The target is a domain of the surface presentation of antigens protein SpaS from Enterobacteriaceae: MHIEILSEQTKSDIRNSKLVVMNPTHIAIGIYFNPEIAPAPFISLIETNQCALAVRKYANEVGIPTVRDVKLARKLYKTHTKYSFVDFEHLDEVLRLIVWLEQVENTH

The starting design is a 71-residue helical minibinder: MSEIGLEYIMQGKKDKELVKLWREALNILLDSIRRGTPLTKEEKEKIEKLSKKINKREEKVFEEVIKKHNQ

The predicted pose of the binder on its target:
């Protein structure tokens, strides 16, 4: 995997992401969520194929959680663009992942 | 388009109406998820109303960003 294909902006977007939703080898969707800074969760990055693999590797190196959810990754890829708020159709699924991560992090 | 998208996010966080609407909607949704019970009928109705208001406000914010970008 070639992290060097990621732009500095994309690396910054990964570092600021709450998590990355993966369809392994095919899709990486970054989710930003910080209610103190932005009003709602938004898509921080969308990458495919080689770039998605690089995103996963970089996220792992900098400590950003990656979550394998093939169905959600496909849905978000089809319905959202980079730097768009998560729509209400998918908001419940996204918020459930965020809460689950918060619970895991707080208990470990 | 990605630069316009980032400008949209930045403008949205400055729009007090949009922030208030989103905060209200997220509080309802997150409370339901954290307590582990489904939305009540009242909560579902409020979310439906909020989503419509949010959509309208987001359109206005996006139009404002497009105007600035074209200047």
């Amino acid at each position: 995997m070639h992290i060097e294909i990621l732009s500095e902006q994309t690396k910054s977007d990964i570092r600021n992401s709450k998590l990355v939703v993966m369809n392994p080898t095919h899709i990486a969707i970054g989710i930003y969520f910080n209610p103190e800074i932005a009003p709602a969760p938004f898509i921080s990055l969308i990458e495919t194929n080689q770039c998605a693999l690089a995103v996963r590797k970089y996220a792992n190196e900098v400590g950003i959680p990656t979550v394998r959810d093939v169905k959600l990754a496909r849905k978000l890829y089809k319905t959202h663009t980079k730097y768009s708020f998560v729509d209400f159709e998918h908001l419940d699924e996204v918020l459930r992942l965020i809460v689950w991560l918060e619970q895991v992090e707080n208990t470990h | 388009m990605s630069e316009i998208g980032l400008e949209y996010i930045m403008q949205g966080k400055k729009d007090k109406e949009l922030v208030k609407l989103w905060r209200e909607a997220l509080n309802i949704l997150l409370d339901s998820i954290r307590r582990g019970t489904p939305l009540t009928k009242e909560e579902k109705e409020k979310i439906e109303k909020l989503s419509k208001k949010i959509n309208k406000r987001e359109e206005k914010v996006f139009e404002e960003v497009i105007k600035k970008h074209n200047q």

The site is largely hydrophobic. On the target, one loop presents Y83, S84, F85 and F88, another carries P39, A40 and P41 into the strand residue F42, and a helix supplies L91, L95, R96, V99 and E102. The binder's first helix lies against target Y83 to F85, its second runs from P39 along the target helix, and its third meets F88.

All structures and binding outcomes here are computed predictions, with no laboratory measurement behind them. Each mutant is made from the best design so far, called the baseline, and compared with it.

## Mutant 1: I9->N

I9->N, in the binder's first helix, is expected to reduce affinity. The isoleucine rests against target F42, Y83, S84 and F85. Asparagine keeps Y83 and S84 and forms hydrogen bonds to target T81 and the K82 backbone, but gives up both phenylalanines. Other contacts shift too, with binder Y8 leaving target F85. The new hydrogen bonds apparently cannot repay the lost hydrophobic packing, and I9 stays.

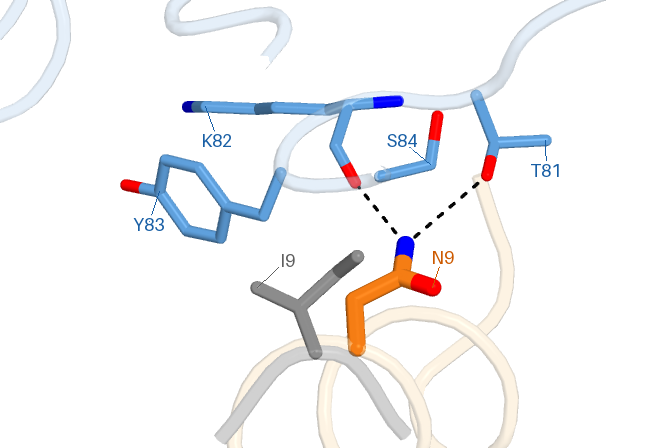
I9->N beside target T81, K82, Y83 and S84, with the old binder overlaid on the new pose, the old side chain gray, the new one orange and target residues blue. Here and below, any dashes link polar atoms that lie close in one sampled model; some don't hold up in repeat predictions, and the text doesn't count them.

## Mutant 2: I33->T

Predicted affinity decreases sharply with I33->T. From the second helix, the isoleucine contacts target L95, R96 and V99, whereas the mutant cannot be placed reliably on the target. Threonine is shorter and carries a hydroxyl, probably a poor match for this mostly nonpolar patch.

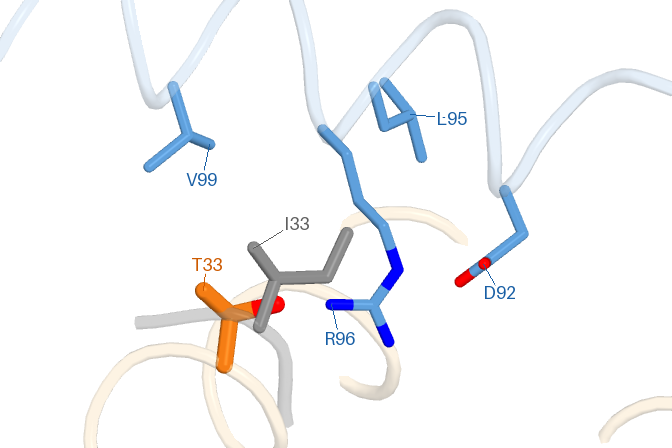
I33->T overlaid on the earlier design's pose, near target D92, L95, R96 and V99.

## Mutant 3: I33->V

I33->V gives a much poorer predicted binder, again with an uncertain binding mode. Valine is nonpolar and branched like isoleucine but has one carbon fewer. This suggests that hydrophobicity alone is insufficient here, and that reach toward the target helix also matters.

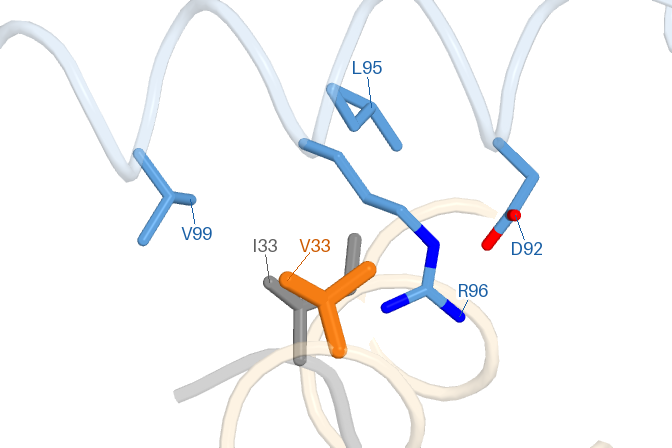
I33->V with target D92, L95, R96 and V99.

## Mutant 4: Y8->F

Y8->F is predicted to be beneficial, and this mutant becomes the baseline. Either ring at this first-helix position lies against target F85, and in the mutant binder K13 also picks up target I37. The tyrosine hydroxyl seems dispensable, and removing it may make the ring easier to bury against a nonpolar partner.

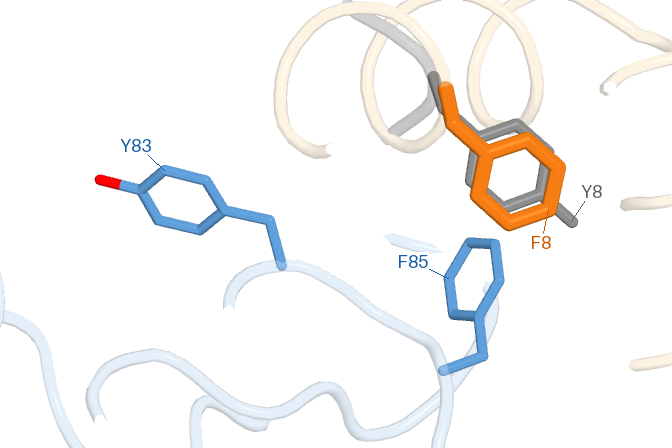
Y8->F next to target Y83 and F85.

## Mutant 5: G5->Y

The G5->Y mutant is far inferior by the score. Glycine, in the first helix, only grazes target K82 and Y83. Tyrosine leans on Y83 and hydrogen-bonds to its backbone, but binder L26 loses target A40 and P41. A bulky side chain here may nudge the binder out of its preferred seat despite the local gains.

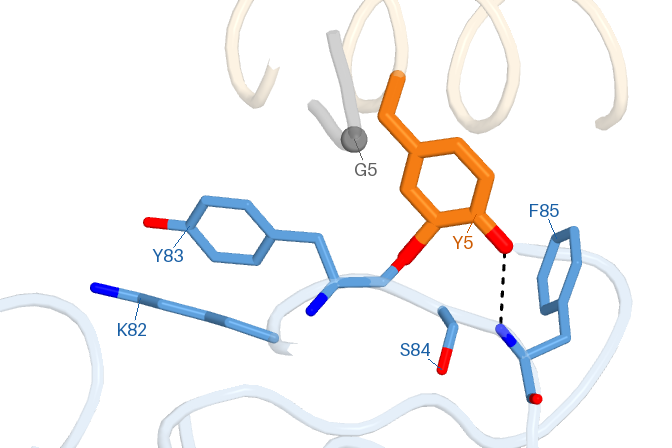
G5->Y alongside target K82, Y83, S84 and F85.

## Mutant 6: E58->R

E58->R is expected to reduce affinity greatly. The glutamate sits in the third helix, just brushing target F85, and with arginine no dependable arrangement of the complex emerges. So faint a contact does not explain the loss, though reversing the charge might unsettle this lysine-rich binder helix.

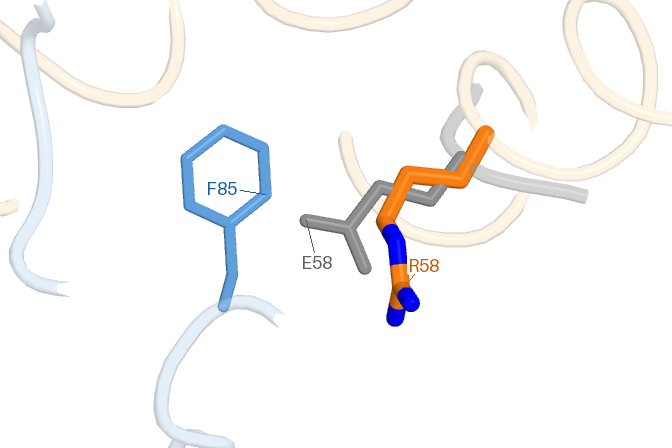
E58->R near target F85.

## Mutant 7: I33->V

I33->V, now on the baseline carrying F8, is predicted to be deleterious. This time the complex is clear enough to read: valine keeps target R96 and V99 but no longer reaches L95. That supports the idea that the full length of isoleucine is useful here.

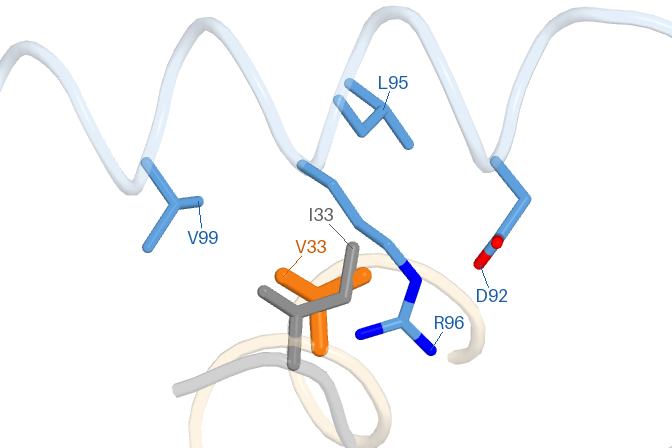
I33->V in the F8 binder, facing target D92, L95, R96 and V99.

## Mutant 8: G5->V

With G5->V, predicted affinity decreases steeply, and the binder's position on the target becomes uncertain. Valine and tyrosine differ greatly in shape, yet both fare badly in place of glycine. A plausible reading is that the first helix passes too close to target K82 and Y83 to take extra bulk comfortably.

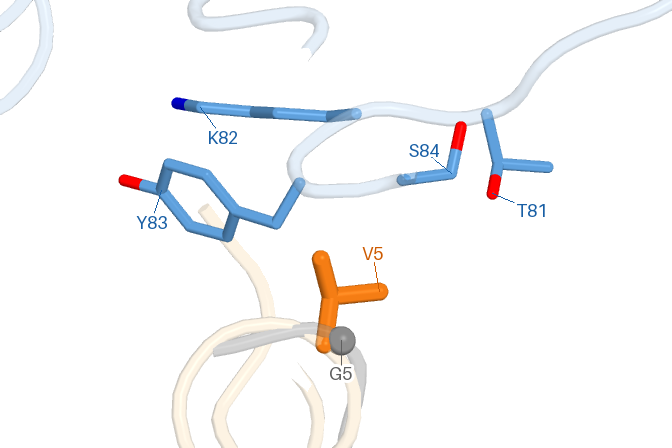
G5->V overlaid on the earlier design's pose, beside target T81, K82, Y83 and S84.

## Mutant 9: I9->F

I9->F makes a far poorer predicted binder. The ring keeps target F42 but meets Y32 and A38 in place of Y83, S84 and F85. Binder A25 also loses target F88, and binder L26 loses target A40. Phenylalanine is hydrophobic, but its large, flat shape seems not to fit where isoleucine bridges the strand and the loop.

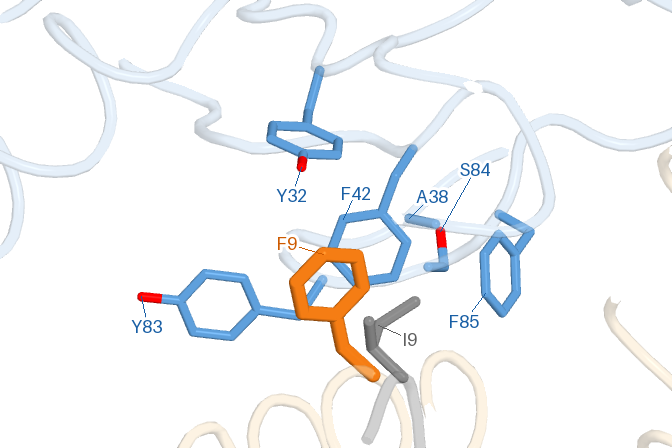
I9->F among target Y32, A38, F42, Y83, S84 and F85.

## Mutant 10: S51->N

S51->N, in the third helix, is predicted to be strongly deleterious. Both side chains touch target F88, so the contacts offer no clear cause. The larger amide may be harder to accommodate beside the ring than a small serine.

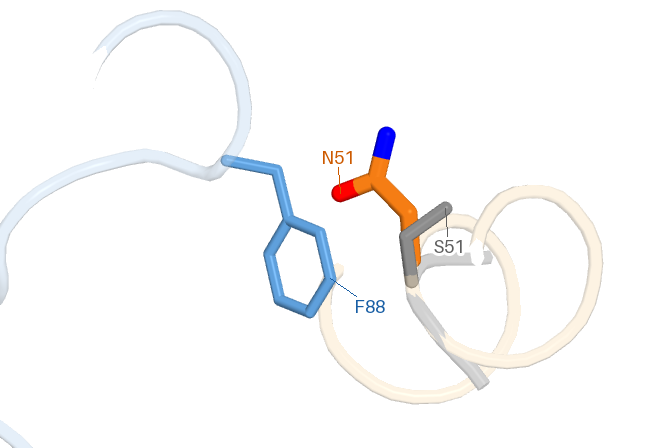
S51->N beside target F88.

## Mutant 11: I9->T

I9->T is far inferior by the score. Where isoleucine links target F42 to the Y83 to F85 stretch, threonine yields no trustworthy placement of the binder. Taken with asparagine and phenylalanine, this points to a need for a nonpolar side chain of about isoleucine's size.

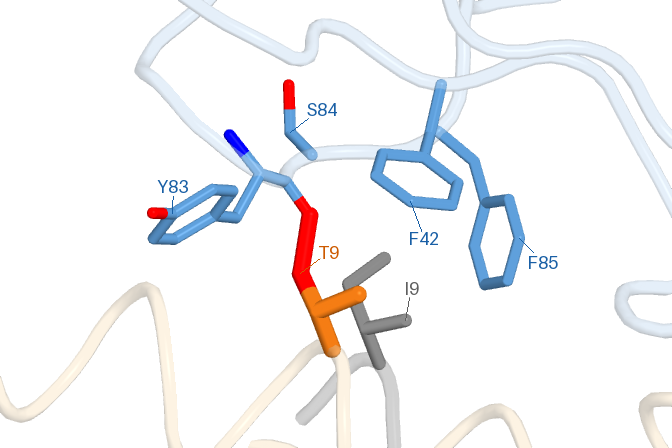
I9->T with target F42, Y83, S84 and F85.

## Mutant 12: M10->K

Predicted affinity decreases markedly with M10->K. Neither residue at this first-helix position keeps a consistent contact with the target, so the interface does not account for the result. Methionine may support the binder's own fold in a way a charged lysine cannot.

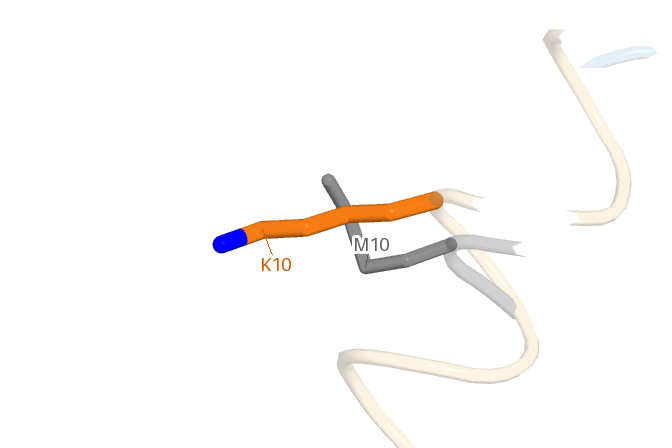
M10->K, with no target residue near enough to show.

## Mutant 13: R34->N

R34->N is expected to reduce affinity substantially. The second-helix arginine lies against target V99 and forms a salt bridge with E102. Short, neutral asparagine loses the bridge and hardly reaches V99, so both length and charge probably contribute.

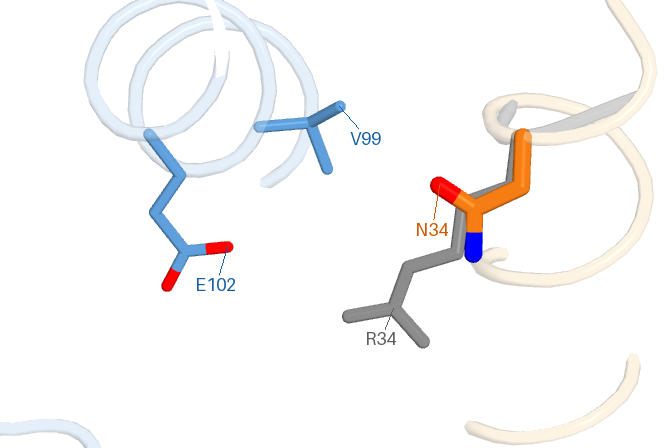
R34->N near target V99 and E102.

## Mutant 14: L30->V

The L30->V mutant is a much poorer predicted binder. Both residues contact target L95 from the second helix, while binder L26 loses target A40, a small change for so large an effect. Valine may fill the space less well, and its branching close to the backbone is generally less favorable in a helix.

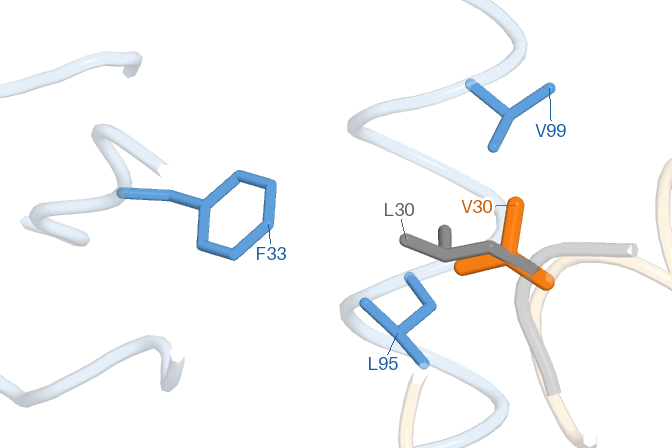
L30->V with target F33, L95 and V99.

## Mutant 15: K13->S

Predicted affinity increases greatly with K13->S, which joins F8 in the baseline. The first-helix lysine presses against target I37 and A38, whereas serine only skims I37, A38 and P39. Less contact is favored here, perhaps because a long, charged side chain is costly to hold against this nonpolar loop.

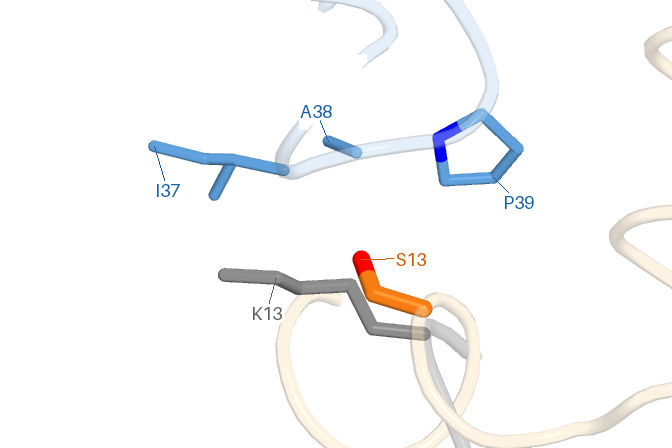
K13->S beside target I37, A38 and P39.

## Mutant 16: E58->M

E58->M is predicted to be neutral and is not carried forward. Methionine makes fuller contact with target F85 than glutamate does, but binder I47 loses the contact it has with target F88 in the baseline. The gain and the loss may cancel. A negative charge does not appear essential here, despite the result with arginine.

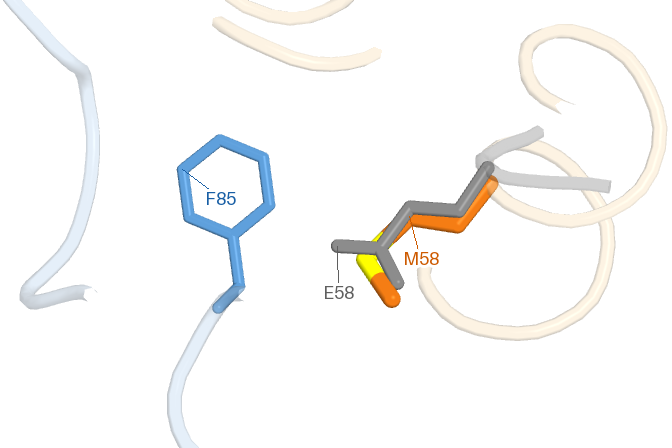
E58->M next to target F85.

## Mutant 17: I54->W

I54->W is expected to reduce affinity by a wide margin. The third-helix isoleucine touches target F88, and tryptophan extends to F85 as well. Binder W22 gains target P41, but binder L26 parts from target A40, P41 and L91. The large ring may be wedging the middle of the second helix away from the site.

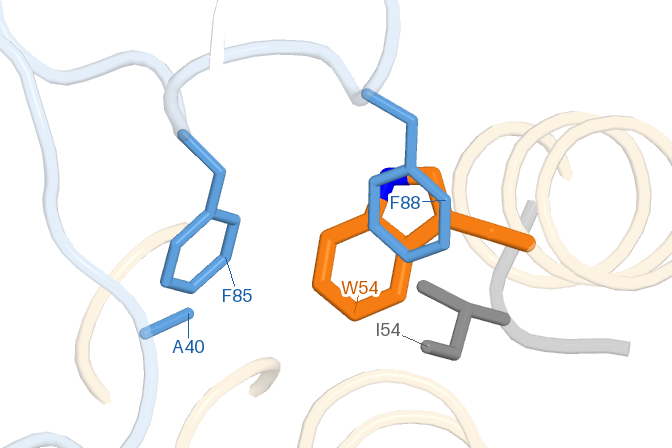
I54->W with target A40, F85 and F88.

## Mutant 18: N27->D

Predicted affinity is essentially unchanged by N27->D, so the baseline stands. Neither residue at this second-helix position engages the target consistently. Binder L26 loses target A40 here too, which suggests that this loss alone does not explain the large declines in other mutants.

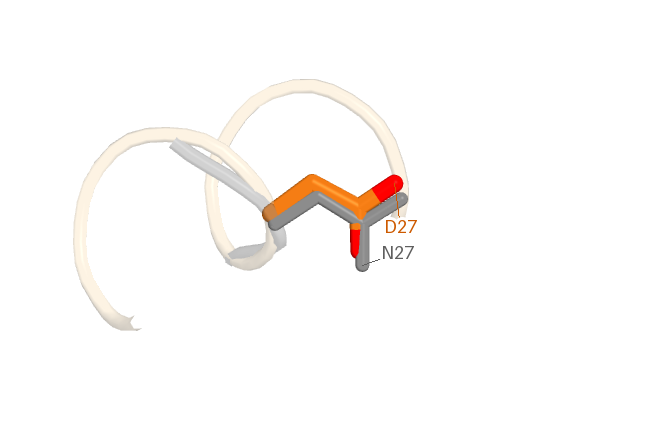
N27->D, with no target residue close enough to draw.

## The final design

The best design carries Y8->F/K13->S and is a far better predicted binder than the start, with a confidently modelled interface: MSEIGLEFIMQGSKDKELVKLWREALNILLDSIRRGTPLTKEEKEKIEKLSKKINKREEKVFEEVIKKHNQ

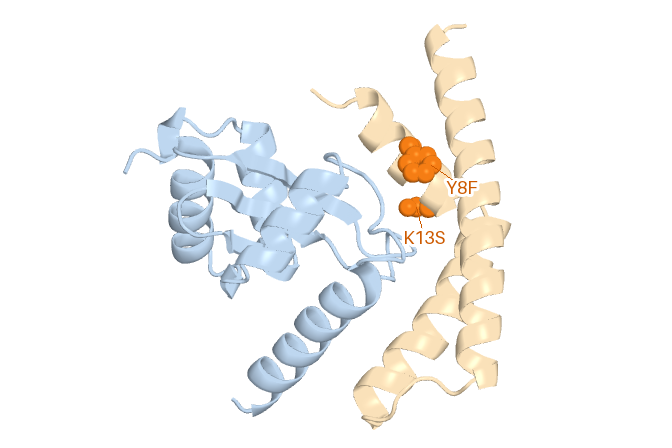
The final complex, with the target pale blue, the binder pale orange and the Y8->F/K13->S side chains as orange spheres.

## What this target wants

The predictions favor a broad, closely fitted hydrophobic face. On the binder's first helix, that means F8 against target F85 and a medium aliphatic residue, I9, between target F42 and the Y83 loop, with binder S2 and L6 also covering Y83. Small residues are favored where this helix passes the target's loops: glycine at position 5 and serine at 13.

The binder's second helix carries much of the interface. Its V19, W22, A25, L26 and L29 cover target P39 to P41, F88, L91 and L95, although no mutant tests them. Further along, the predictions prefer leucine at 30 and isoleucine at 33 to valine, and favor a long, positive residue at 34 to pair with target E102. On the third helix, I47, a small S51 and I54 gather around target F88.

The substitutions to avoid are polar or aromatic residues at binder position 9, shorter side chains at 30, 33 and 34, added bulk at 5, 51 and 54, and positive charge at 10 and 58. In these predictions, a new hydrogen bond or a larger ring does not pay when existing packing is lost along with it.